Nanobody candidates against the sulfur carrier protein ThiS

Target, sulfur carrier protein ThiS from Verrucomicrobiae (possibly one domain of it): MKITINGEEREFAVEVDSVPLEELLRRHLELGDAPVLVEQNGKALLKKEFSNAQISEGDVLEIVRMVAGG
Binder, starting nanobody (VHH): QVQLQESGGGLVQPGGSLRLSCAASGDFFSVYAVGWYRQAPGHQRELVAVKTTRHFIFYTESVKGRFTISRDNARKMVYLQMNSLKPEDTAVYYCNAVKYSLSDGGFTAEFYWGQGTQVTVSS

ThiS is a small protein that carries sulfur on its C-terminal Gly-Gly for thiamin synthesis. Both chains are numbered sequentially, so binder positions do not follow an antibody numbering scheme. The structures here are computed models, and the outcomes come from predicted interface scores, not from measured affinities.

The site on the target combines greasy and charged surface. Ile5, Leu37, Ile63 and Val64 lie in strands, with Leu31 in a loop nearby. Around them are the acidic residues Glu8, Glu30, Glu39 and Glu62 and the basic residues Arg10 and Arg65. The tail, Met66 to Gly69, forms one edge.

In the starting model, the nanobody's CDR2 covers Leu37, Glu62 and Val64, with Phe56 making the most contacts. CDR3 reaches Ile5, Arg10, Leu29, Leu31, Ile63 and Arg65 through Tyr100, Leu102, Phe107 and Phe111. Tyr32 in CDR1 hydrogen-bonds to Glu62. The framework residues Tyr37, Gln44, Leu47 and Trp113 line the target's tail. Each candidate below is compared with the working design, meaning the best design so far.

1. Candidate 1 carries two CDR3 substitutions, Phe107→Asn and Phe111→Ala. It is predicted to bind far more weakly, and the working design stays as it is. Phe107 rests against the target's Ile5, Leu31 and Ile63, while Phe111 covers Arg65, Met66 and Val67. The model finds no reliable placement for the new version, so its contacts cannot be read. A likely reason is the loss of two large aromatic side chains from a partly greasy surface, though the pair cannot be separated.

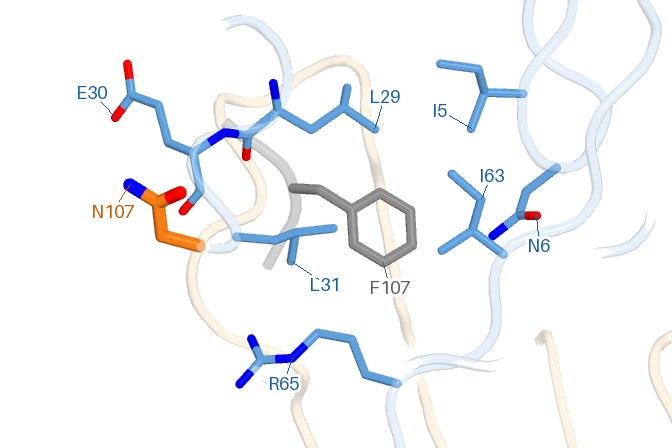
Phe107→Asn, laid onto the earlier design's pose, with the old side chain in gray, the new one in orange and target residues including Ile5, Leu31 and Ile63 in blue. Only one of the repeated predictions is pictured each time, with dashes for its possible hydrogen bonds; a bond that most other predictions lack is treated as absent in the text.

2. Candidate 2 combines Tyr32→Leu in CDR1, Phe56→Asn in CDR2 and Gly106→Tyr in CDR3. The set is computed to be strongly unfavorable and is not carried forward. Tyr32 touches the target's Asn6 and hydrogen-bonds to Glu62, Phe56 spreads over Leu37, Val38, Glu39, Ala44, Glu62 and Val64, and Gly106 sits close to Leu29 and Glu30. No dependable pose emerges after the change. Putting polar Asn where Phe56 meets greasy residues probably hurts, but the other two substitutions may contribute.

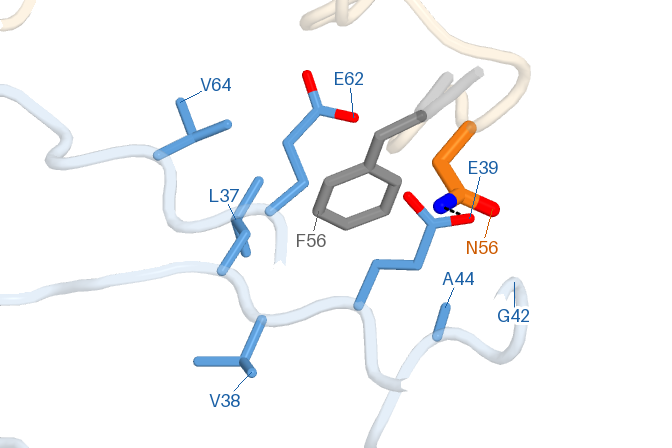
Phe56→Asn, shown with target residues including Leu37, Glu62 and Val64.

3. Candidate 3 brings Phe56→Leu in CDR2 with Leu102→Phe and Phe107→Leu in CDR3. It is predicted to bind more tightly, by a clear margin, and all three substitutions enter the working design. Leu56 still covers the target's Leu37, Glu39, Glu62 and Val64 and keeps its backbone hydrogen bond to Glu62. Phe102 adds Glu8 to its contacts with Ile5 and Arg10. Leu107 keeps Leu31, Ile63 and the backbone pairing with Leu29, but gives up Ile5. Elsewhere, Thr52 loses its packing on Glu62 and Ser103 its backbone hydrogen bond to Arg10. The larger side chain at 102 may help, but the gain belongs to the set.

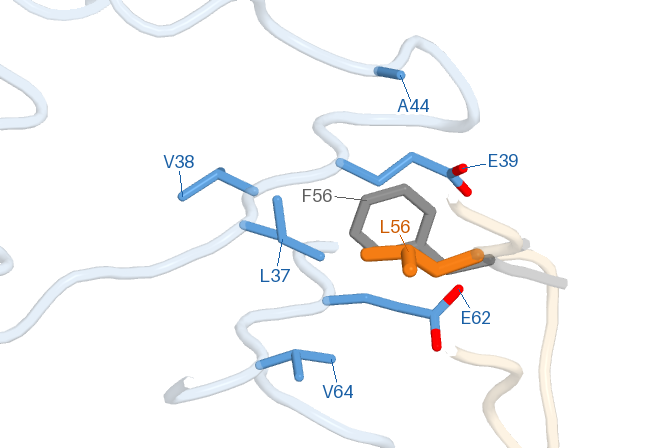
Phe56→Leu, shown with target residues including Leu37, Glu39, Glu62 and Val64.

4. Candidate 4 pairs Phe58→His in CDR2 with Asp104→Gly in CDR3. This pair is computed to be clearly favorable, and both substitutions join the working design. His58 stays against the target's Leu37, as Phe58 did. Position 104 remains only loosely near Glu30, while Tyr100 loses its contact with Val64. One plausible reason is that removing Asp104 takes a negative charge away from the acidic Glu30. The two effects are not separated.

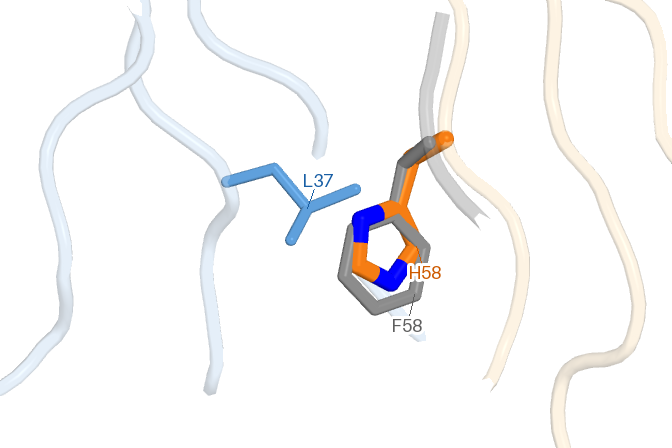
Phe58→His, shown with the target's Leu37.

5. Candidate 5 changes His55→Asn and Leu56→Lys in CDR2 and Tyr100→Trp in CDR3. It is predicted to bind much more weakly, so the working design is unchanged. Before the change, His55 and Leu56 both make backbone hydrogen bonds to the target's Glu62, Leu56 also covers Leu37 and Val64, and the Tyr100 side chain hydrogen-bonds to the backbone of Arg65. The altered version has no trustworthy pose. Placing a charged lysine beside Leu37 and Val64 is a possible cause, but the blame cannot be assigned.

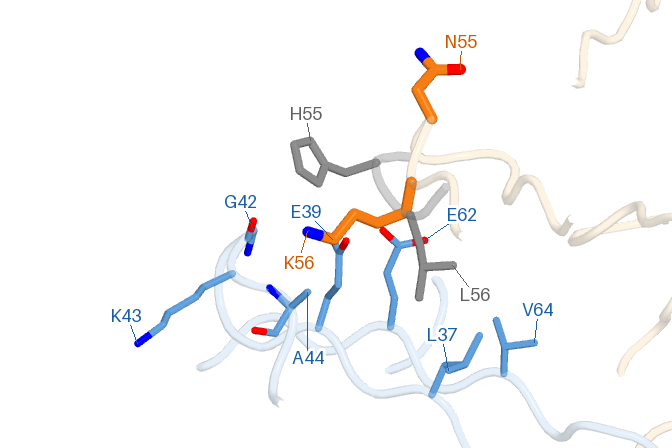
His55→Asn and Leu56→Lys, laid onto the earlier design's pose, with target residues including Leu37, Glu39, Glu62 and Val64.

6. Candidate 6 joins Arg54→Gly in CDR2 to Lys99→Arg and Gly105→Asn in CDR3. Its predicted binding is essentially unchanged, and the working design stays as it is. Gly54 loses the arginine's contact with the target's Gly7 and keeps only a faint one with Glu62. Asn105 now rests on Phe12, where Gly105 was merely near His28 and Glu30. Tyr32 gains packing on Glu62, and Gly104 gains a backbone hydrogen bond to Arg10. Residue 99 has no lasting contact before or after. The gains and losses may simply offset each other.

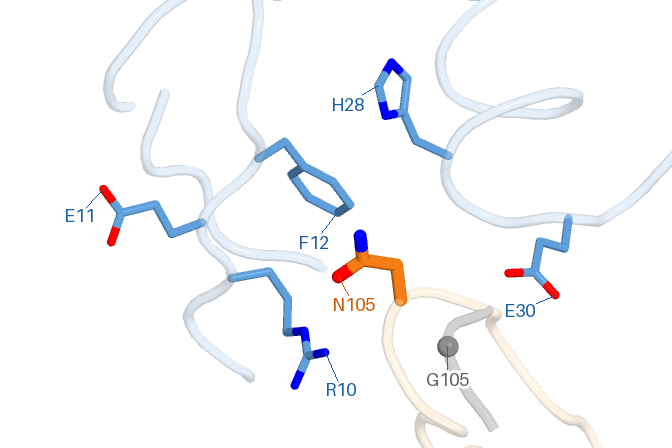
Gly105→Asn, shown with target residues including Phe12, His28 and Glu30.

7. Candidate 7 makes three CDR3 substitutions, Val98→Thr, Gly105→Asn and Thr108→Arg. Together they are computed to be clearly favorable, and all three are carried forward. Asn105 again settles on the target's Phe12, and Gly104 again forms a backbone hydrogen bond to Arg10. Tyr100 also packs on Arg65. Neither Thr98 nor Arg108 has a lasting target contact, so the contacts do not show what those two contribute. The longer side chain at 105 plausibly helps by reaching Phe12, although candidate 6 had the same contact without a gain.

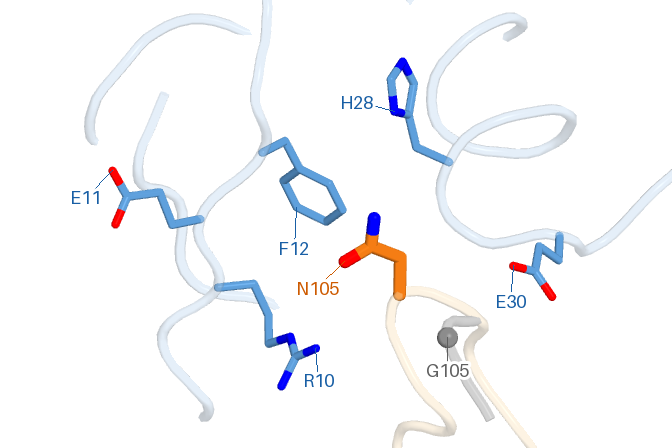
Gly105→Asn in the second combination, shown with target residues including Arg10, Phe12 and His28.

8. Candidate 8 tests Leu56→Gly in CDR2 with Phe102→Leu and Gly104→Ser in CDR3. It is predicted to bind far more weakly and is dropped. Gly56 keeps the backbone hydrogen bond to the target's Glu62 but loses all side-chain packing. Leu102 still touches Ile5, Glu8 and Arg10, and adds a backbone hydrogen bond to Glu8. Ser104 no longer bonds to Arg10, Asn105 leaves Phe12 and Ala109 leaves Arg65. Thr52 and Arg54 gain contact with Glu62. The missing leucine side chain is a likely part of the cost.

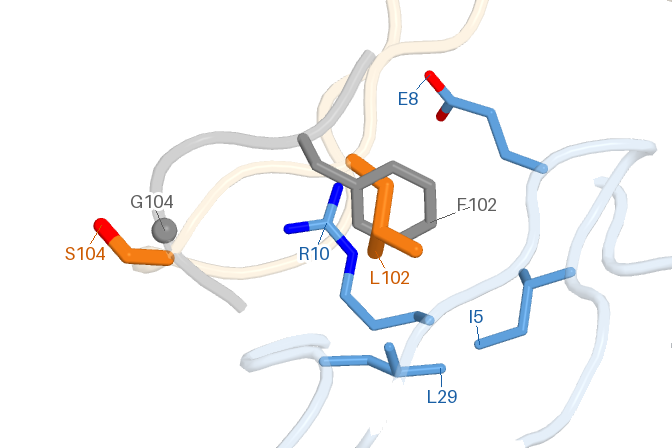
Phe102→Leu and Gly104→Ser, shown with the target's Ile5, Glu8, Arg10 and Leu29.

9. Candidate 9 holds two CDR3 substitutions, Tyr100→Asp and Phe102→Leu. The pair is computed to be strongly unfavorable, and the working design stands. Asp100 swaps the tyrosine's contacts with the target's Arg65 for a hydrogen bond to Asn6. Leu102 keeps Ile5 but loses Glu8 and Arg10. Nearby, Gly104 loses its bond to Arg10, Asn105 its contact with Phe12 and Ala109 its contact with Arg65, while Arg54 gains Glu62. Both new side chains are smaller and lack an aromatic ring, which probably leaves less surface covered.

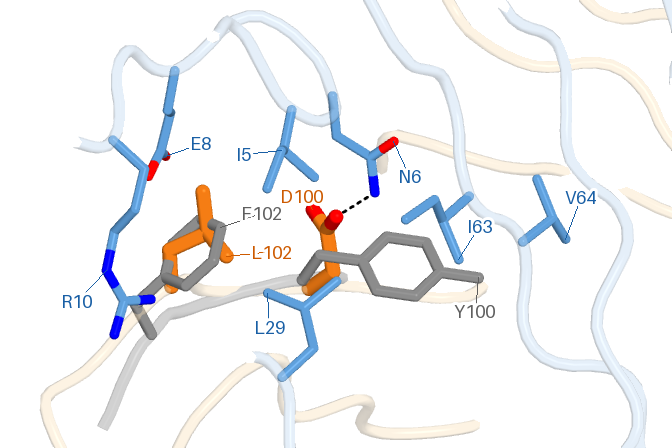
Tyr100→Asp and Phe102→Leu, shown with target residues including Ile5, Asn6, Glu8 and Arg10.

10. Candidate 10 alters three neighbors in CDR3: Gly104→Ala, Asn105→Met and Gly106→Asp. It is predicted to bind more weakly, by a clear but not large margin, and nothing is carried forward. Ala104 keeps the backbone hydrogen bond to the target's Arg10, and Met105 still rests on Phe12. Asp106 packs on Glu30, where Gly106 was only nearby. Leu107 loses Leu31, while Arg54 gains Glu62. The most visible problem is two negative charges, Asp106 and Glu30, brought close together, which probably repel.

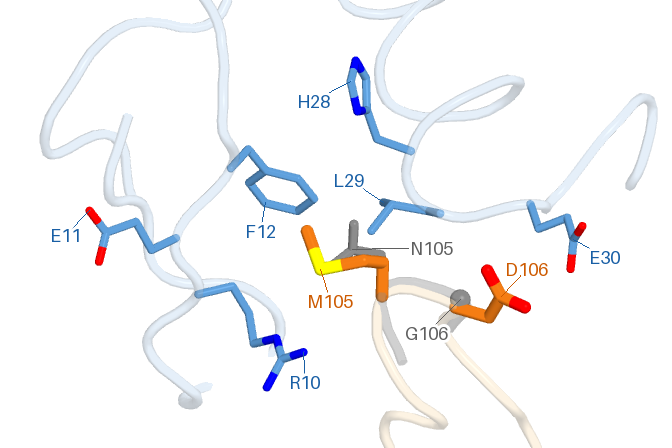
Asn105→Met and Gly106→Asp, shown with target residues including Phe12, His28, Leu29 and Glu30.

11. Candidate 11 has Ile57→Val in CDR2 with Gly104→Asn and Leu107→Glu in CDR3. It is computed to be strongly unfavorable and is set aside. Glu107 keeps the backbone pairing with the target's Leu29 and the contact with Leu31, and gains a salt bridge with Arg65, but it loses Ile63. Asn104 gives up the hydrogen bond to Arg10. Tyr100 also loses its packing on Arg65, and Asn105 leaves Phe12. Tyr32 gains Glu62, and residue 57 hardly changes. The salt bridge apparently does not repay the cost of a charge in a greasy spot.

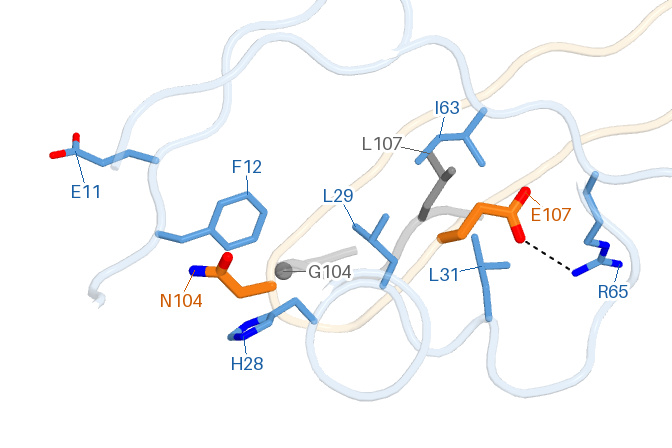
Gly104→Asn and Leu107→Glu, shown with target residues including Leu29, Leu31, Ile63 and Arg65.

12. Candidate 12 restores three starting residues: His58→Phe in CDR2, and Thr98→Val and Phe102→Leu in CDR3. It is predicted to bind far more weakly, so the working design is kept. Phe58 still packs on the target's Leu37, and position 98 still has no lasting contact. Leu102 keeps Ile5, Glu8 and Arg10 and even gains a backbone hydrogen bond to Glu8. Arg54 gains Glu62, and the only loss is Asn105's contact with Phe12. These contacts do not account for so large a drop.

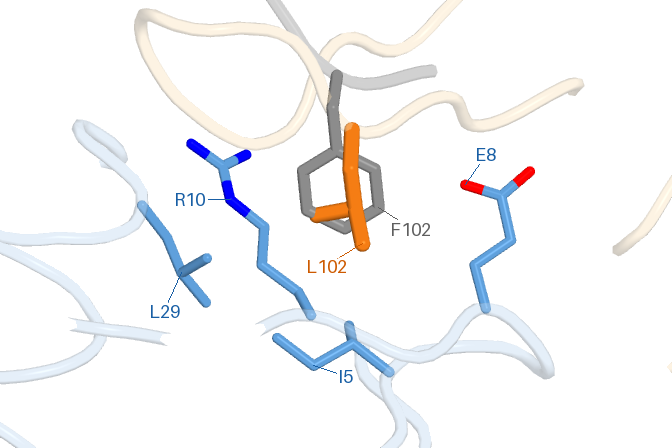
Phe102→Leu, shown with the target's Ile5, Glu8, Arg10 and Leu29.

13. Candidate 13 changes CDR3 at three places, Tyr100→Trp, Gly104→Ala and Phe111→Tyr. The combination is computed to be strongly unfavorable and goes no further. Trp100 loses both the hydrogen bond to the target's Arg65 backbone and the packing on that residue, and is left near Asn6. Tyr111 takes up a hydrogen bond to the Arg65 backbone and keeps Val67, but no longer packs on Arg65. Ala104 loses Arg10, Asn105 loses Phe12 and Ala109 loses Arg65. Tyr32 and Arg54 gain contacts with Asn6 and Glu62 respectively. Tryptophan lacks tyrosine's hydroxyl group, a likely part of the penalty.

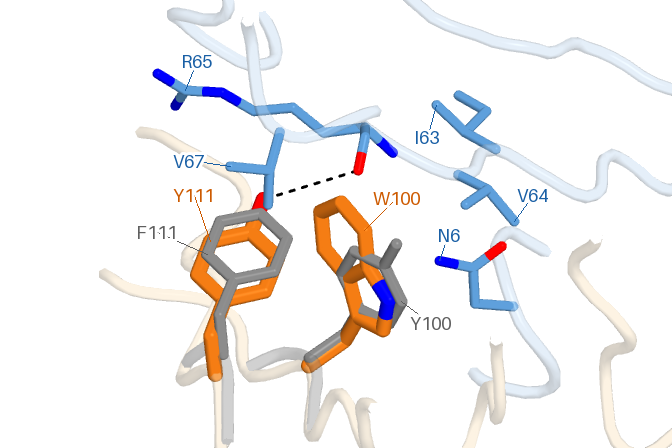
Tyr100→Trp and Phe111→Tyr, shown with target residues including Asn6, Val64, Arg65 and Val67.

14. Candidate 14 includes Arg54→Thr and His55→Asn in CDR2 and Tyr100→Phe in CDR3. It is predicted to bind more weakly, a plain loss, and the working design holds. Phe100 packs on the target's Val64 and Arg65 but can no longer hydrogen-bond to the Arg65 backbone. Asn55 loses the backbone hydrogen bond to Glu62, while Thr54 gains both a hydrogen bond and packing there. The missing hydroxyl at 100 may matter, but the change at 55 is an equally open explanation.

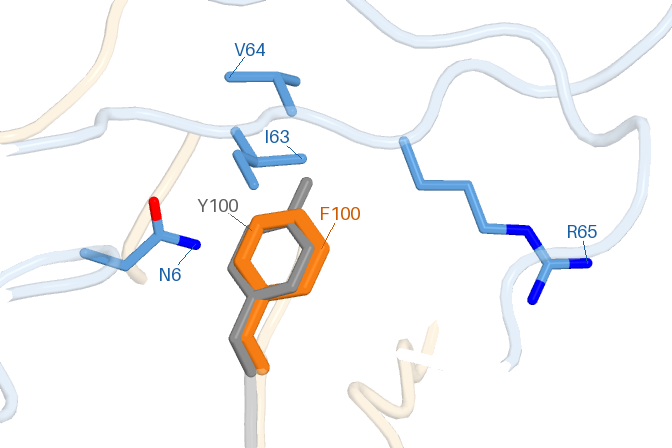
Tyr100→Phe, shown with the target's Asn6, Ile63, Val64 and Arg65.

15. Candidate 15 pairs two CDR2 substitutions, Val50→Gly and Arg54→Phe. Its computed binding is about level with the working design, which is retained. Val50 only grazes the target's Leu37 and Val64, and Gly50 touches neither. Phe54 trades Gly7 for Glu62, and Thr52 also gains packing on Glu62. Small losses and small gains seem to balance, suggesting that neither original side chain is essential.

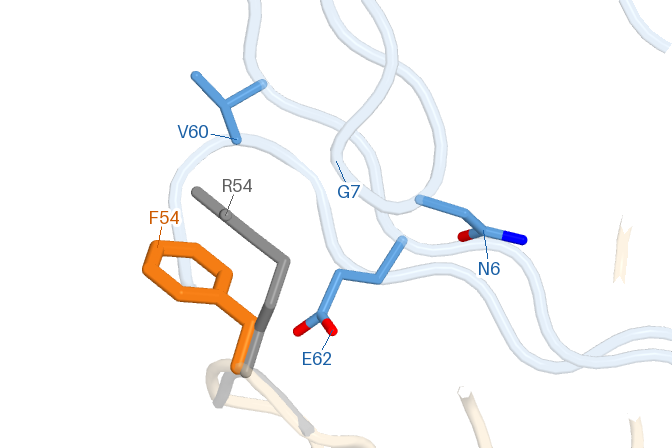
Arg54→Phe, shown with the target's Asn6, Gly7, Val60 and Glu62.

16. Candidate 16 combines Leu56→Gly in CDR2 with Gly104→Arg and Gly106→Ser in CDR3. It is predicted to bind far more weakly and is rejected. Gly56 again retains only the backbone hydrogen bond to the target's Glu62, losing the side-chain contacts with Leu37, Glu39, Glu62 and Val64. Arg104 keeps its backbone bond to Arg10, and Ser106 packs on Glu30. Val50 gains Val64, Thr52 gains Glu62, and Arg54 moves from Gly7 to Glu62. These gains do not make up the deficit, and the lost leucine side chain is a reasonable suspect.

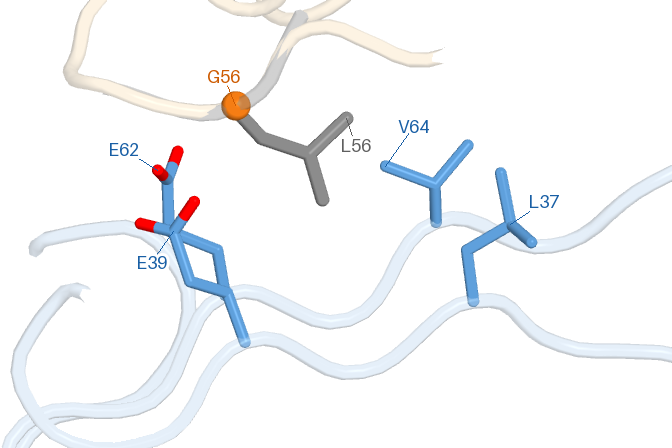
Leu56→Gly, shown with the target's Leu37, Glu39, Glu62 and Val64.

17. Candidate 17 unites His55→Lys in CDR2 with Asn105→Pro and Ala109→Asp in CDR3. It is computed to be strongly unfavorable, and the working design remains. Lys55 keeps the backbone hydrogen bond to the target's Glu62, and Asp109 forms a salt bridge with Arg65. Pro105, however, loses Phe12 and only skims Arg10, His28, Leu29 and Glu30. Tyr100 loses its packing on Arg65, while Arg54 gains Glu62. Losing polar Asn105 may contribute, but the set does not isolate it.

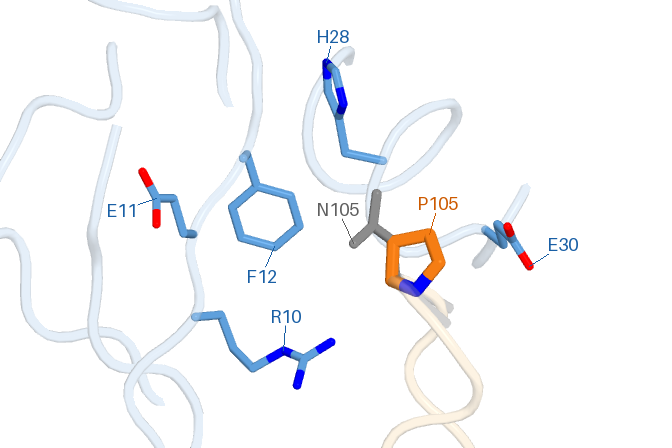
Asn105→Pro, shown with target residues including Arg10, Phe12, His28 and Glu30.

The best design overall is the working design set by candidate 7. It differs from the start by Phe56→Leu, Phe58→His, Val98→Thr, Leu102→Phe, Asp104→Gly, Gly105→Asn, Phe107→Leu and Thr108→Arg, and is predicted to bind far more tightly than the starting nanobody.

Final design: QVQLQESGGGLVQPGGSLRLSCAASGDFFSVYAVGWYRQAPGHQRELVAVKTTRHLIHYTESVKGRFTISRDNARKMVYLQMNSLKPEDTAVYYCNATKYSFSGNGLRAEFYWGQGTQVTVSS

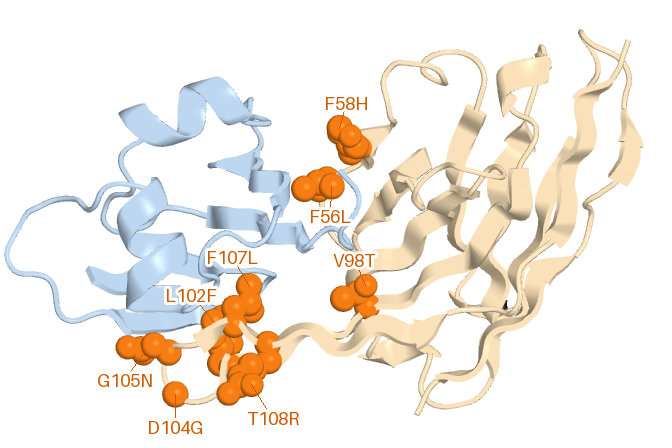
The whole final complex, with the target in pale blue, the binder in pale orange and the side chains that differ from the start as orange spheres.

What this target wants from a binder

The predictions favor a greasy side chain at 56, over the target's Leu37 and Val64. Leucine serves there, while every set with asparagine, lysine or glycine falls far behind. Position 107 looks similar: leucine sits well against Leu31 and Ile63, and the sets with asparagine or glutamate do badly, even with a new salt bridge.

Tyrosine is favored at 100, where it both packs on Arg65 and hydrogen-bonds to its backbone. Sets with phenylalanine, tryptophan or aspartate all lose ground. Phenylalanine is favored at 102, near Ile5, Glu8 and Arg10, since all three sets that return it to leucine drop sharply, though the contacts do not fully say why. An aromatic residue at 111 also looks worth keeping, on thinner evidence.

Glycine at 104 and asparagine at 105 belong to the best design, linked to Arg10 and Phe12 respectively. Their replacements never help, but they are always tested in company. Position 54 appears tolerant, since sets with glycine or phenylalanine there hold level.

The main things to avoid are added negative charge near Glu30, polar or charged side chains in the greasy spots, and trust in a single new salt bridge to rescue lost packing. Because nearly every lesson comes from grouped substitutions, testing them one at a time would be the natural next check.